A minibinder against a Parabacteroides RelE/StbE family toxin

The binder covered a surface where helices from both ends of the target chain met a strand and a neighboring loop, mixing aromatic side chains with polar and charged ones. The target was a RelE/StbE family addiction module toxin from Parabacteroides, possibly a single domain of it. All structures and outcomes here were predicted by modelling, and none was verified by measurement.

Target sequence: MEIIWTDFAKESVLNLLLFIRKCWGDTIAATAWGNIQKDIALLESFPEIGQVYLANKPLDIVIRELVVNKKNKIYYYIRNDKVYIVMAWDTRTNPKTLKRLLLHFFQINNY

Starting binder: SRLRRALRELDELSRLIDADFAEAIELARRRGDPDAEEMVGQLQIMRAIVRKHFGDERRKILEQIARQ

The two are predicted to dock like this:
Amino acid sequence: MEIIWTDFAKESVLNLLLFIRKCWGDTIAATAWGNIQKDIALLESFPEIGQVYLANKPLDIVIRELVVNKKNKIYYYIRNDKVYIVMAWDTRTNPKTLKRLLLHFFQINNY
Amino acid sequence: SRLRRALRELDELSRLIDADFAEAIELARRRGDPDAEEMVGQLQIMRAIVRKHFGDERRKILEQIARQ
């Protein structure tokens, strides 16, 4: 299944990696990037491996999450036989903001 | 019109999300420890990325309105 990266998804992952590099150095950041790449590649064959985070079945909304580490996740959805990577997010921050952004991105890409 | 309604809804959502960031930044600043200082930096970067996204979306809608 094809993997589609939005510009926002690319920027959010980049900022996560820059934060890891600032806090823990280049080696740990490179390892995190490698792990993210492996996890995303698994979605090509196993797109439903991520746990459902947000669903509204009447509206055909199912957003899934991949764990990056204890604090960070990557959010994605499956549509038209493609996997759309939406964003990386630090789950310790405001969960209302996360949901608002996820629903916004789902809406603009599908309506 | 439909496009002007979409513009108003986008601007309202942008303001709500930006207020959420402002609140989170203020709460982190009140802690005052080194971990809180790093969190403020991360929040400011994410806020800027989100602002850029909503600015780009707003521009797209305005261009569509101009073509009517």
């Amino acid at each position: 299944m094809e993997i589609i990266w939005t510009d926002f998804a690319k920027e959010s992952v980049l900022n996560l990696l820059l934060f890891i590099r600032k806090c823990w150095g280049d080696t740990i950041a490179a390892t995190a990037w490698g792990n993210i790449q492996k996890d995303i590649a698994l979605l090509e064959s196993f797109p439903e491996i991520g746990q459902v985070y947000l669903a509204n079945k009447p509206l055909d909304i199912v957003i899934r999450e991949l764990v990056v580490n204890k604090k960070n996740k990557i959010y994605y959805y499956i549509r038209n036989d493609k996997v759309y990577i939406v964003m990386a997010w630090d789950t310790r921050t405001n969960p209302k903001t996360l949901k608002r952004l996820l629903l916004h991105f789902f809406q603009i890409n599908n309506y | 019109s439909r496009l002007r309604r979409a513009l108003r809804e986008l601007d309202e959502l942008s303001r709500l999300i930006d207020a959420d960031f402002a609140e989170a930044i203020e709460l982190a600043r009140r802690r005052g420890d080194p971990d809180a200082e790093e969190m403020v930096g991360q929040l400011q970067i994410m806020r800027a990325i989100v602002r850029k996204h909503f600015g780009d979306e707003r521009r797209k809608i305005l261009e569509q309105i101009a073509r009517q």

The 68-residue binder presented two helices. Helix 1 lay along target T97, R100 and L101, while helix 2 crossed target F19, N15, W89 and F8. Each trial applied one or more swaps to the template, meaning the best design so far, and was compared with it.

Trial 1. I17->A in helix 1, with G41->A and Q42->L in helix 2, was predicted to be deleterious. Binder I17 had packed against target R100 and L101, whereas alanine only grazed T97. Binder A41 brushed target F19, and L42 kept the F19 contact while adding D90. Lost hydrophobic bulk at position 17 was a plausible cause, although no swap was isolated. The starting design remained the template.

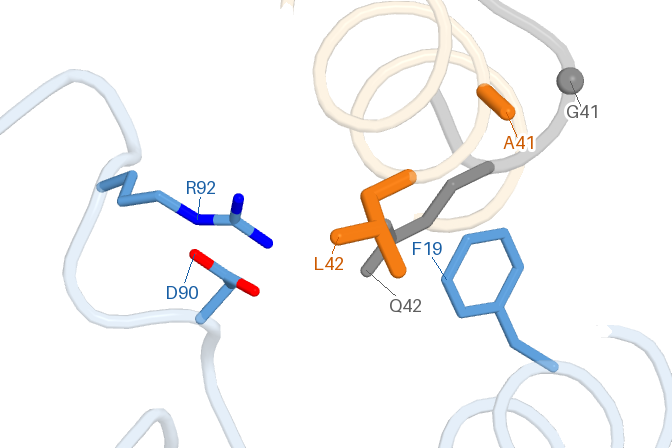
Q42->L and G41->A near target F19, D90 and R92, with old side chains in gray, new ones in orange and target residues in blue. The close-ups each come from a single predicted structure, whose polar contacts are dashed; only those that persist from model to model count as bonds in the text.

Trial 2. D20->E in helix 1 scored above the template and was carried forward. Both acids formed a hydrogen bond to target T97 and a salt bridge with R100, so the contacts did not fully explain the gain. The longer glutamate may have reached these partners more comfortably. Binder Q42 also began packing against target D90.

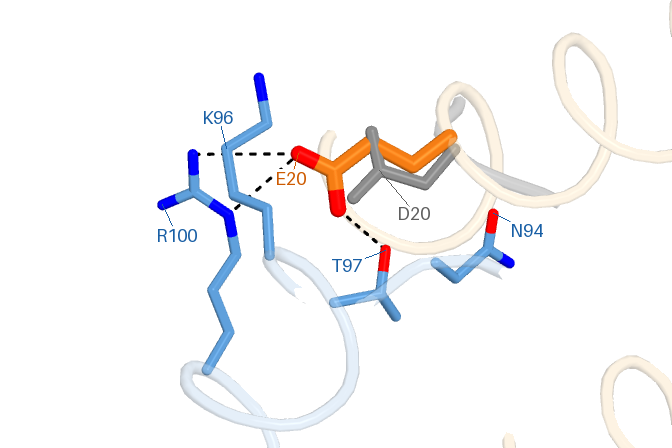
D20->E beside target N94, K96, T97 and R100.

Trial 3. With A24->Q in helix 1 and Q42->M and I45->V in helix 2, the modelled interaction got stronger, and all three were retained. Binder A24 had scarcely reached target N94, but glutamine packed against T93 and N94 and hydrogen-bonded to the N94 backbone. Binder M42 gave up hydrogen bonds to target N72 and R92, adding hydrophobic contact with target L16 beside F19. The smaller V45 kept target N15 but lost F19. The individual contributions could not be separated.

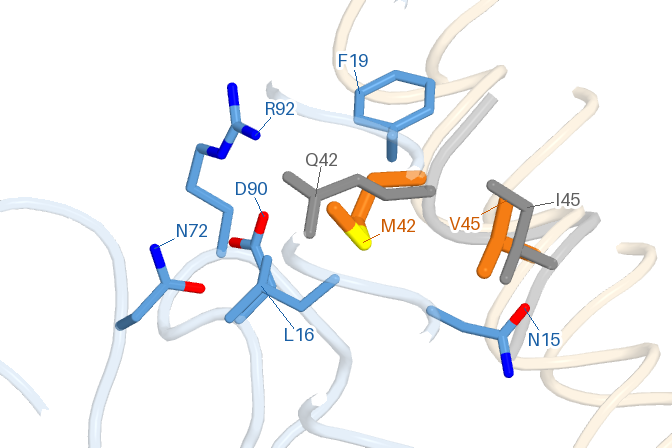
Q42->M and I45->V among target N15, L16, F19, N72, D90 and R92.

Trial 4. L16->Q in helix 1 was computed to be unfavorable and was dropped. Leucine's packing against target R100 became a hydrogen bond, and binder L43 lost contact with target T93. The arginine's aliphatic stem appeared to suit a nonpolar neighbor better than a polar one.

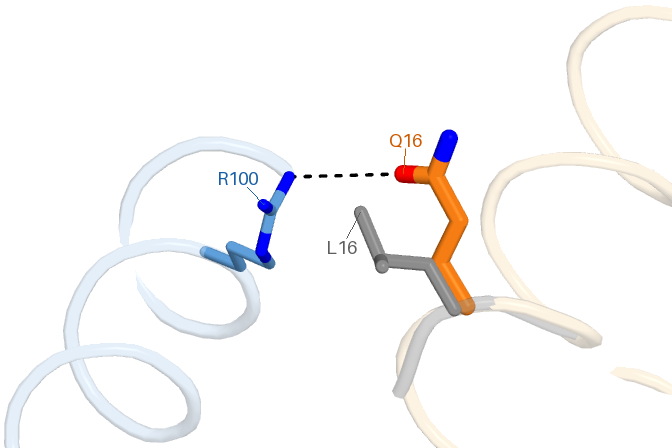
L16->Q next to target R100.

Trial 5. E20->K in helix 1, D35->N in the loop and F54->L in helix 2 scored far below the template and were discarded. The binder adopted a different pose. Its K20 lay against target F106, away from T97 and R100; N35 lost a faint contact with target R92; and L54 met target L98 instead of H104. Placing a positive charge opposite R100 could have displaced the binder, though the other swaps may have contributed.

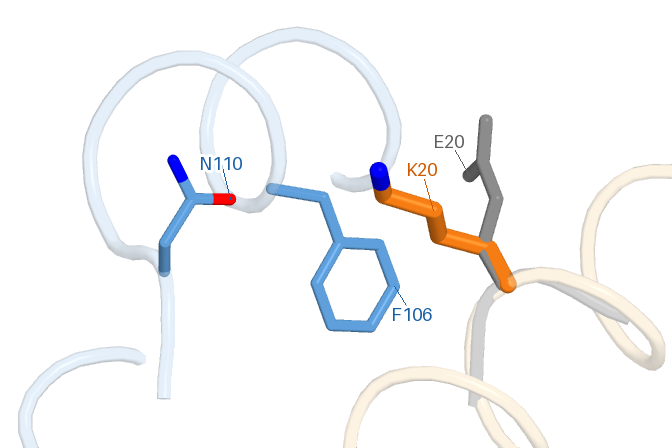
E20->K near target F106 and N110, with the old binder overlaid on the new pose.

Trial 6. M39->H in helix 2 was predicted to be neutral, leaving the template unchanged. Histidine preserved the packing against target R92 and added a hydrogen bond to its backbone. However, binder E38 now sat near target D90, and repulsion between these acids may have offset any benefit.

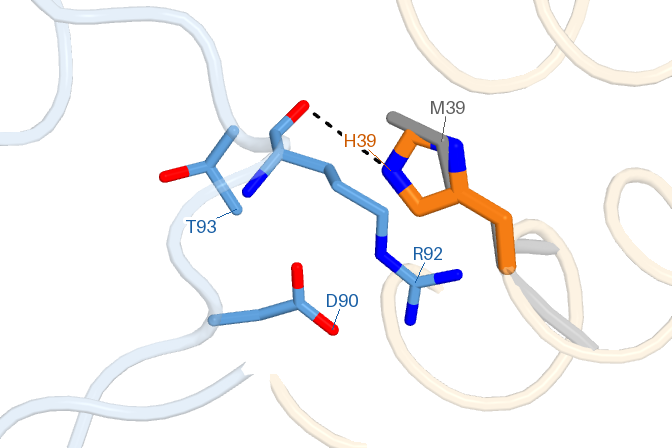
M39->H beside target D90, R92 and T93.

Trial 7. H53->Q and D56->K, both in helix 2, scored level with the template and were not kept. Glutamine still packed against target F8 and F105 but gave up histidine's packing and hydrogen bond with H104. Binder E57 took over both roles, which probably compensated. Position 56 had no stable target contact with either charge.

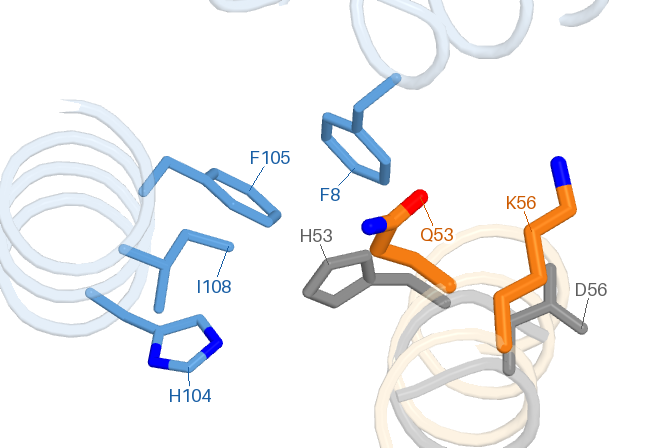
H53->Q and D56->K, shown with target F8, H104, F105 and I108.

Trial 8. Q24->S in helix 1, with M39->A and I61->L in helix 2, left the modelled interaction about as strong, and the template stood. Serine lost the packing on target T93 and the backbone hydrogen bond, only skimming N94. Binder A39 still met target R92, and position 61 stayed off the interface. The contacts did not explain this tolerance, which cautioned against crediting Q24 alone for trial 3.

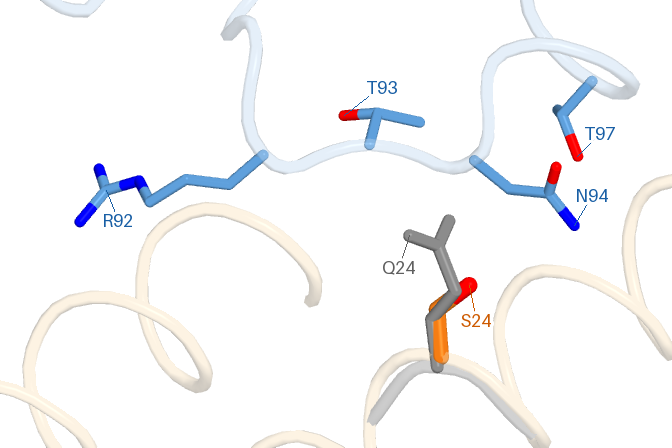
Q24->S beside target R92, T93, N94 and T97.

Trial 9. L16->I in helix 1 and H53->Q in helix 2 were computed to be neutral and were set aside. Isoleucine packed against target R100 as leucine had, consistent with a preference for nonpolar side chains there. Binder E57 again picked up target H104 when position 53 released it.

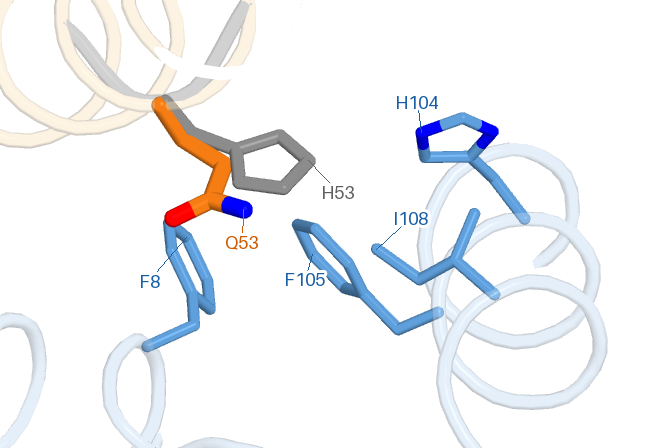
H53->Q near target F8, H104, F105 and I108.

Trial 10. I49->L in helix 2 made no appreciable difference to the prediction and was not adopted. Leucine retained the packing against target F8, E11 and N15 and also touched S12. This patch seemed to accept either isomer.

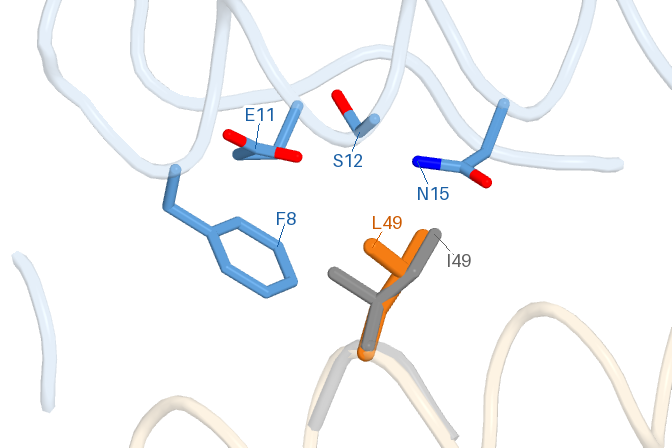
I49->L against target F8, E11, S12 and N15.

Trial 11. After E20->Q in helix 1, the modelled interaction got much weaker, and the swap was rejected. The salt bridge with target R100 and the hydrogen bond to T97 disappeared, the pose shifted, and glutamine only grazed target K96 and T97. Because glutamine is nearly the size of glutamate but uncharged, this single swap pointed to the negative charge as an anchor.

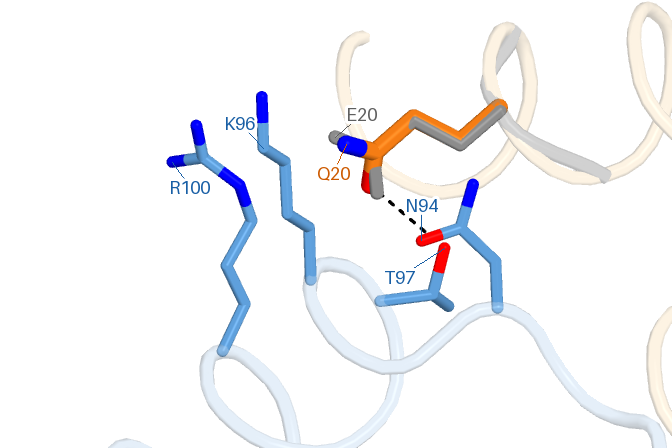
E20->Q near target N94, K96, T97 and R100.

Trial 12. I49->L and H53->Q, combined in helix 2, were predicted to be neutral, so the template stayed. Binder L49 added target S12 to the earlier packing, Q53 kept target F8 and F105, and binder E57 engaged target H104. Pairing these tolerated swaps revealed no synergy.

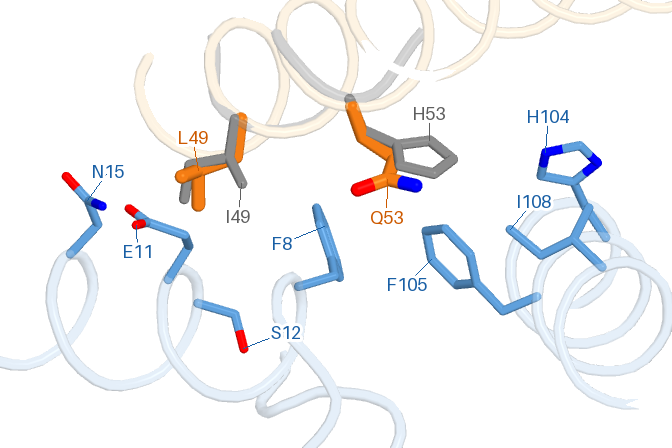
I49->L and H53->Q with target F8, E11, S12, N15, H104 and F105.

Trial 13. E20->Y in helix 1 with I49->V in helix 2 was computed to be strongly unfavorable and was discarded. The model could not place the binder reliably, so no new contacts could be assigned. Tyrosine removed the charge that had paired with target R100, the likelier cause given trial 11. Valine might also have reduced packing against target F8, but it was not tested alone.

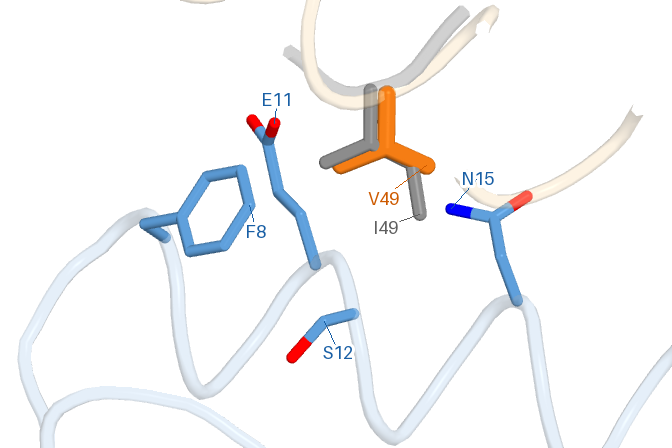
I49->V with target F8, E11, S12 and N15.

Trial 14. L13->F in helix 1 scored below the template, which was kept. Phenylalanine contacted target R100 and H104 as leucine had, but binder H53 lost its packing and hydrogen bond with H104, and binder E57 stepped in. That exchange had been tolerated earlier, so it was unlikely to explain the loss by itself. The larger ring may have crowded the site.

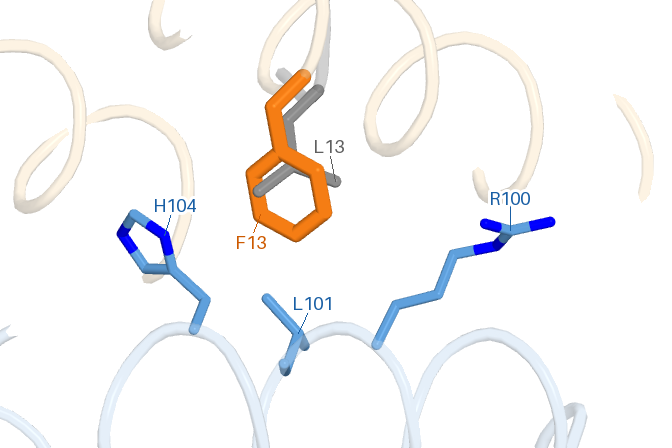
L13->F beside target R100, L101 and H104.

Trial 15. M46->Q and I49->L in helix 2 were predicted to be beneficial, and this design became the template. Glutamine kept methionine's packing against target W89 and added hydrogen bonds to T93 and the D90 backbone, while binder L49 matched isoleucine's contacts. Binder D35 gained a salt bridge with target R92, although binder E38 approached target D90 and binder F21, M42 and L43 lost some packing. Since I49->L alone had been neutral, the gain probably came from Q46 satisfying polar groups that methionine could not.

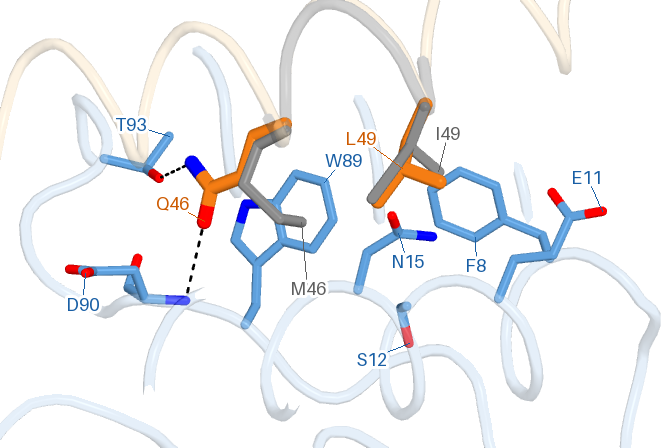
M46->Q and I49->L with target F8, E11, N15, W89, D90 and T93.

Trial 16. L16->I in helix 1, with M39->H and H53->Q in helix 2, scored about the same as the template and was not carried forward. Binder I16 and H39 preserved the packing against target R100 and R92, respectively, and binder E57 again replaced position 53 at target H104. The salt bridge from binder D35 to target R92 was lost without evident cost.

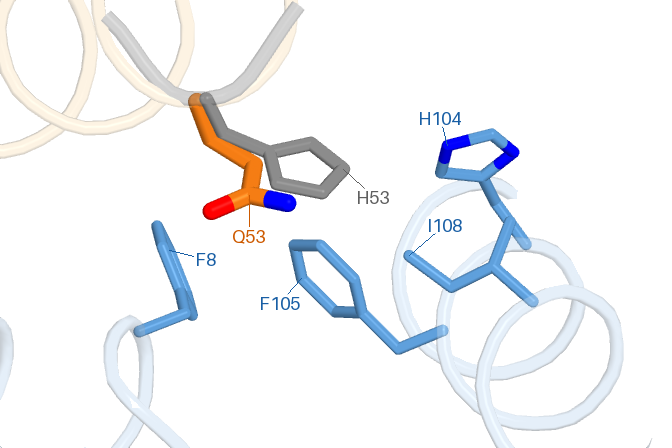
H53->Q alongside target F8, H104, F105 and I108.

Trial 17. S14->A and E26->A in helix 1 were computed to be neutral, and the template was unchanged. Neither position made lasting contact with the target before or after, which probably explained the lack of effect.

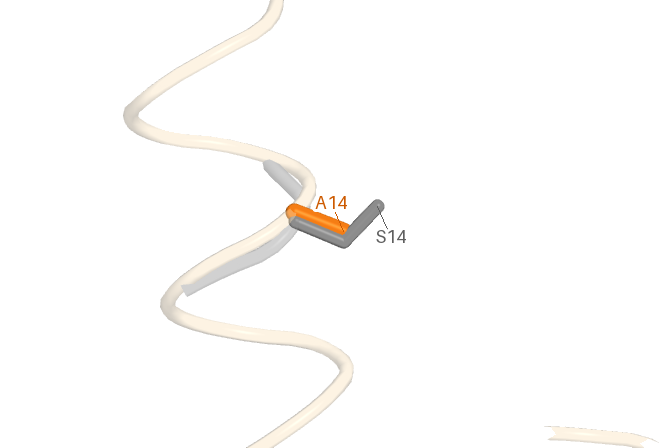
S14->A, with no target residue close enough to be drawn.

The best design came from trial 15 and carried D20->E, A24->Q, Q42->M, I45->V, M46->Q and I49->L. It scored far above the starting binder, with a confidently predicted interface.

Final binder: SRLRRALRELDELSRLIDAEFAEQIELARRRGDPDAEEMVGMLQVQRALVRKHFGDERRKILEQIARQ

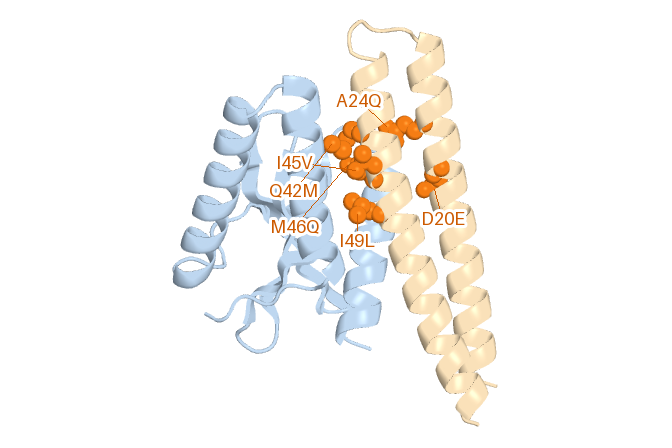
The final complex, with the target in pale blue, the binder in pale orange and side chains that differ from the start as orange spheres.

The predictions most clearly favored an acid at binder position 20, preferably glutamate, facing target T97 and R100. Around it, they favored aliphatic side chains at binder positions 13, 16 and probably 17, against target H104, R100 and L101. On helix 2, they favored glutamine at 46, which combined packing on target W89 with hydrogen bonds to T93 and the D90 backbone, and accepted leucine or isoleucine at 49 against target F8. Binder Q24, M42 and V45 were supported only as a group. Position 53 tolerated histidine or glutamine against target F8 and F105, and position 39 accepted varied side chains. The models argued against any loss of negative charge at binder position 20, glutamine at 16, phenylalanine at 13 and, less certainly, alanine at 17.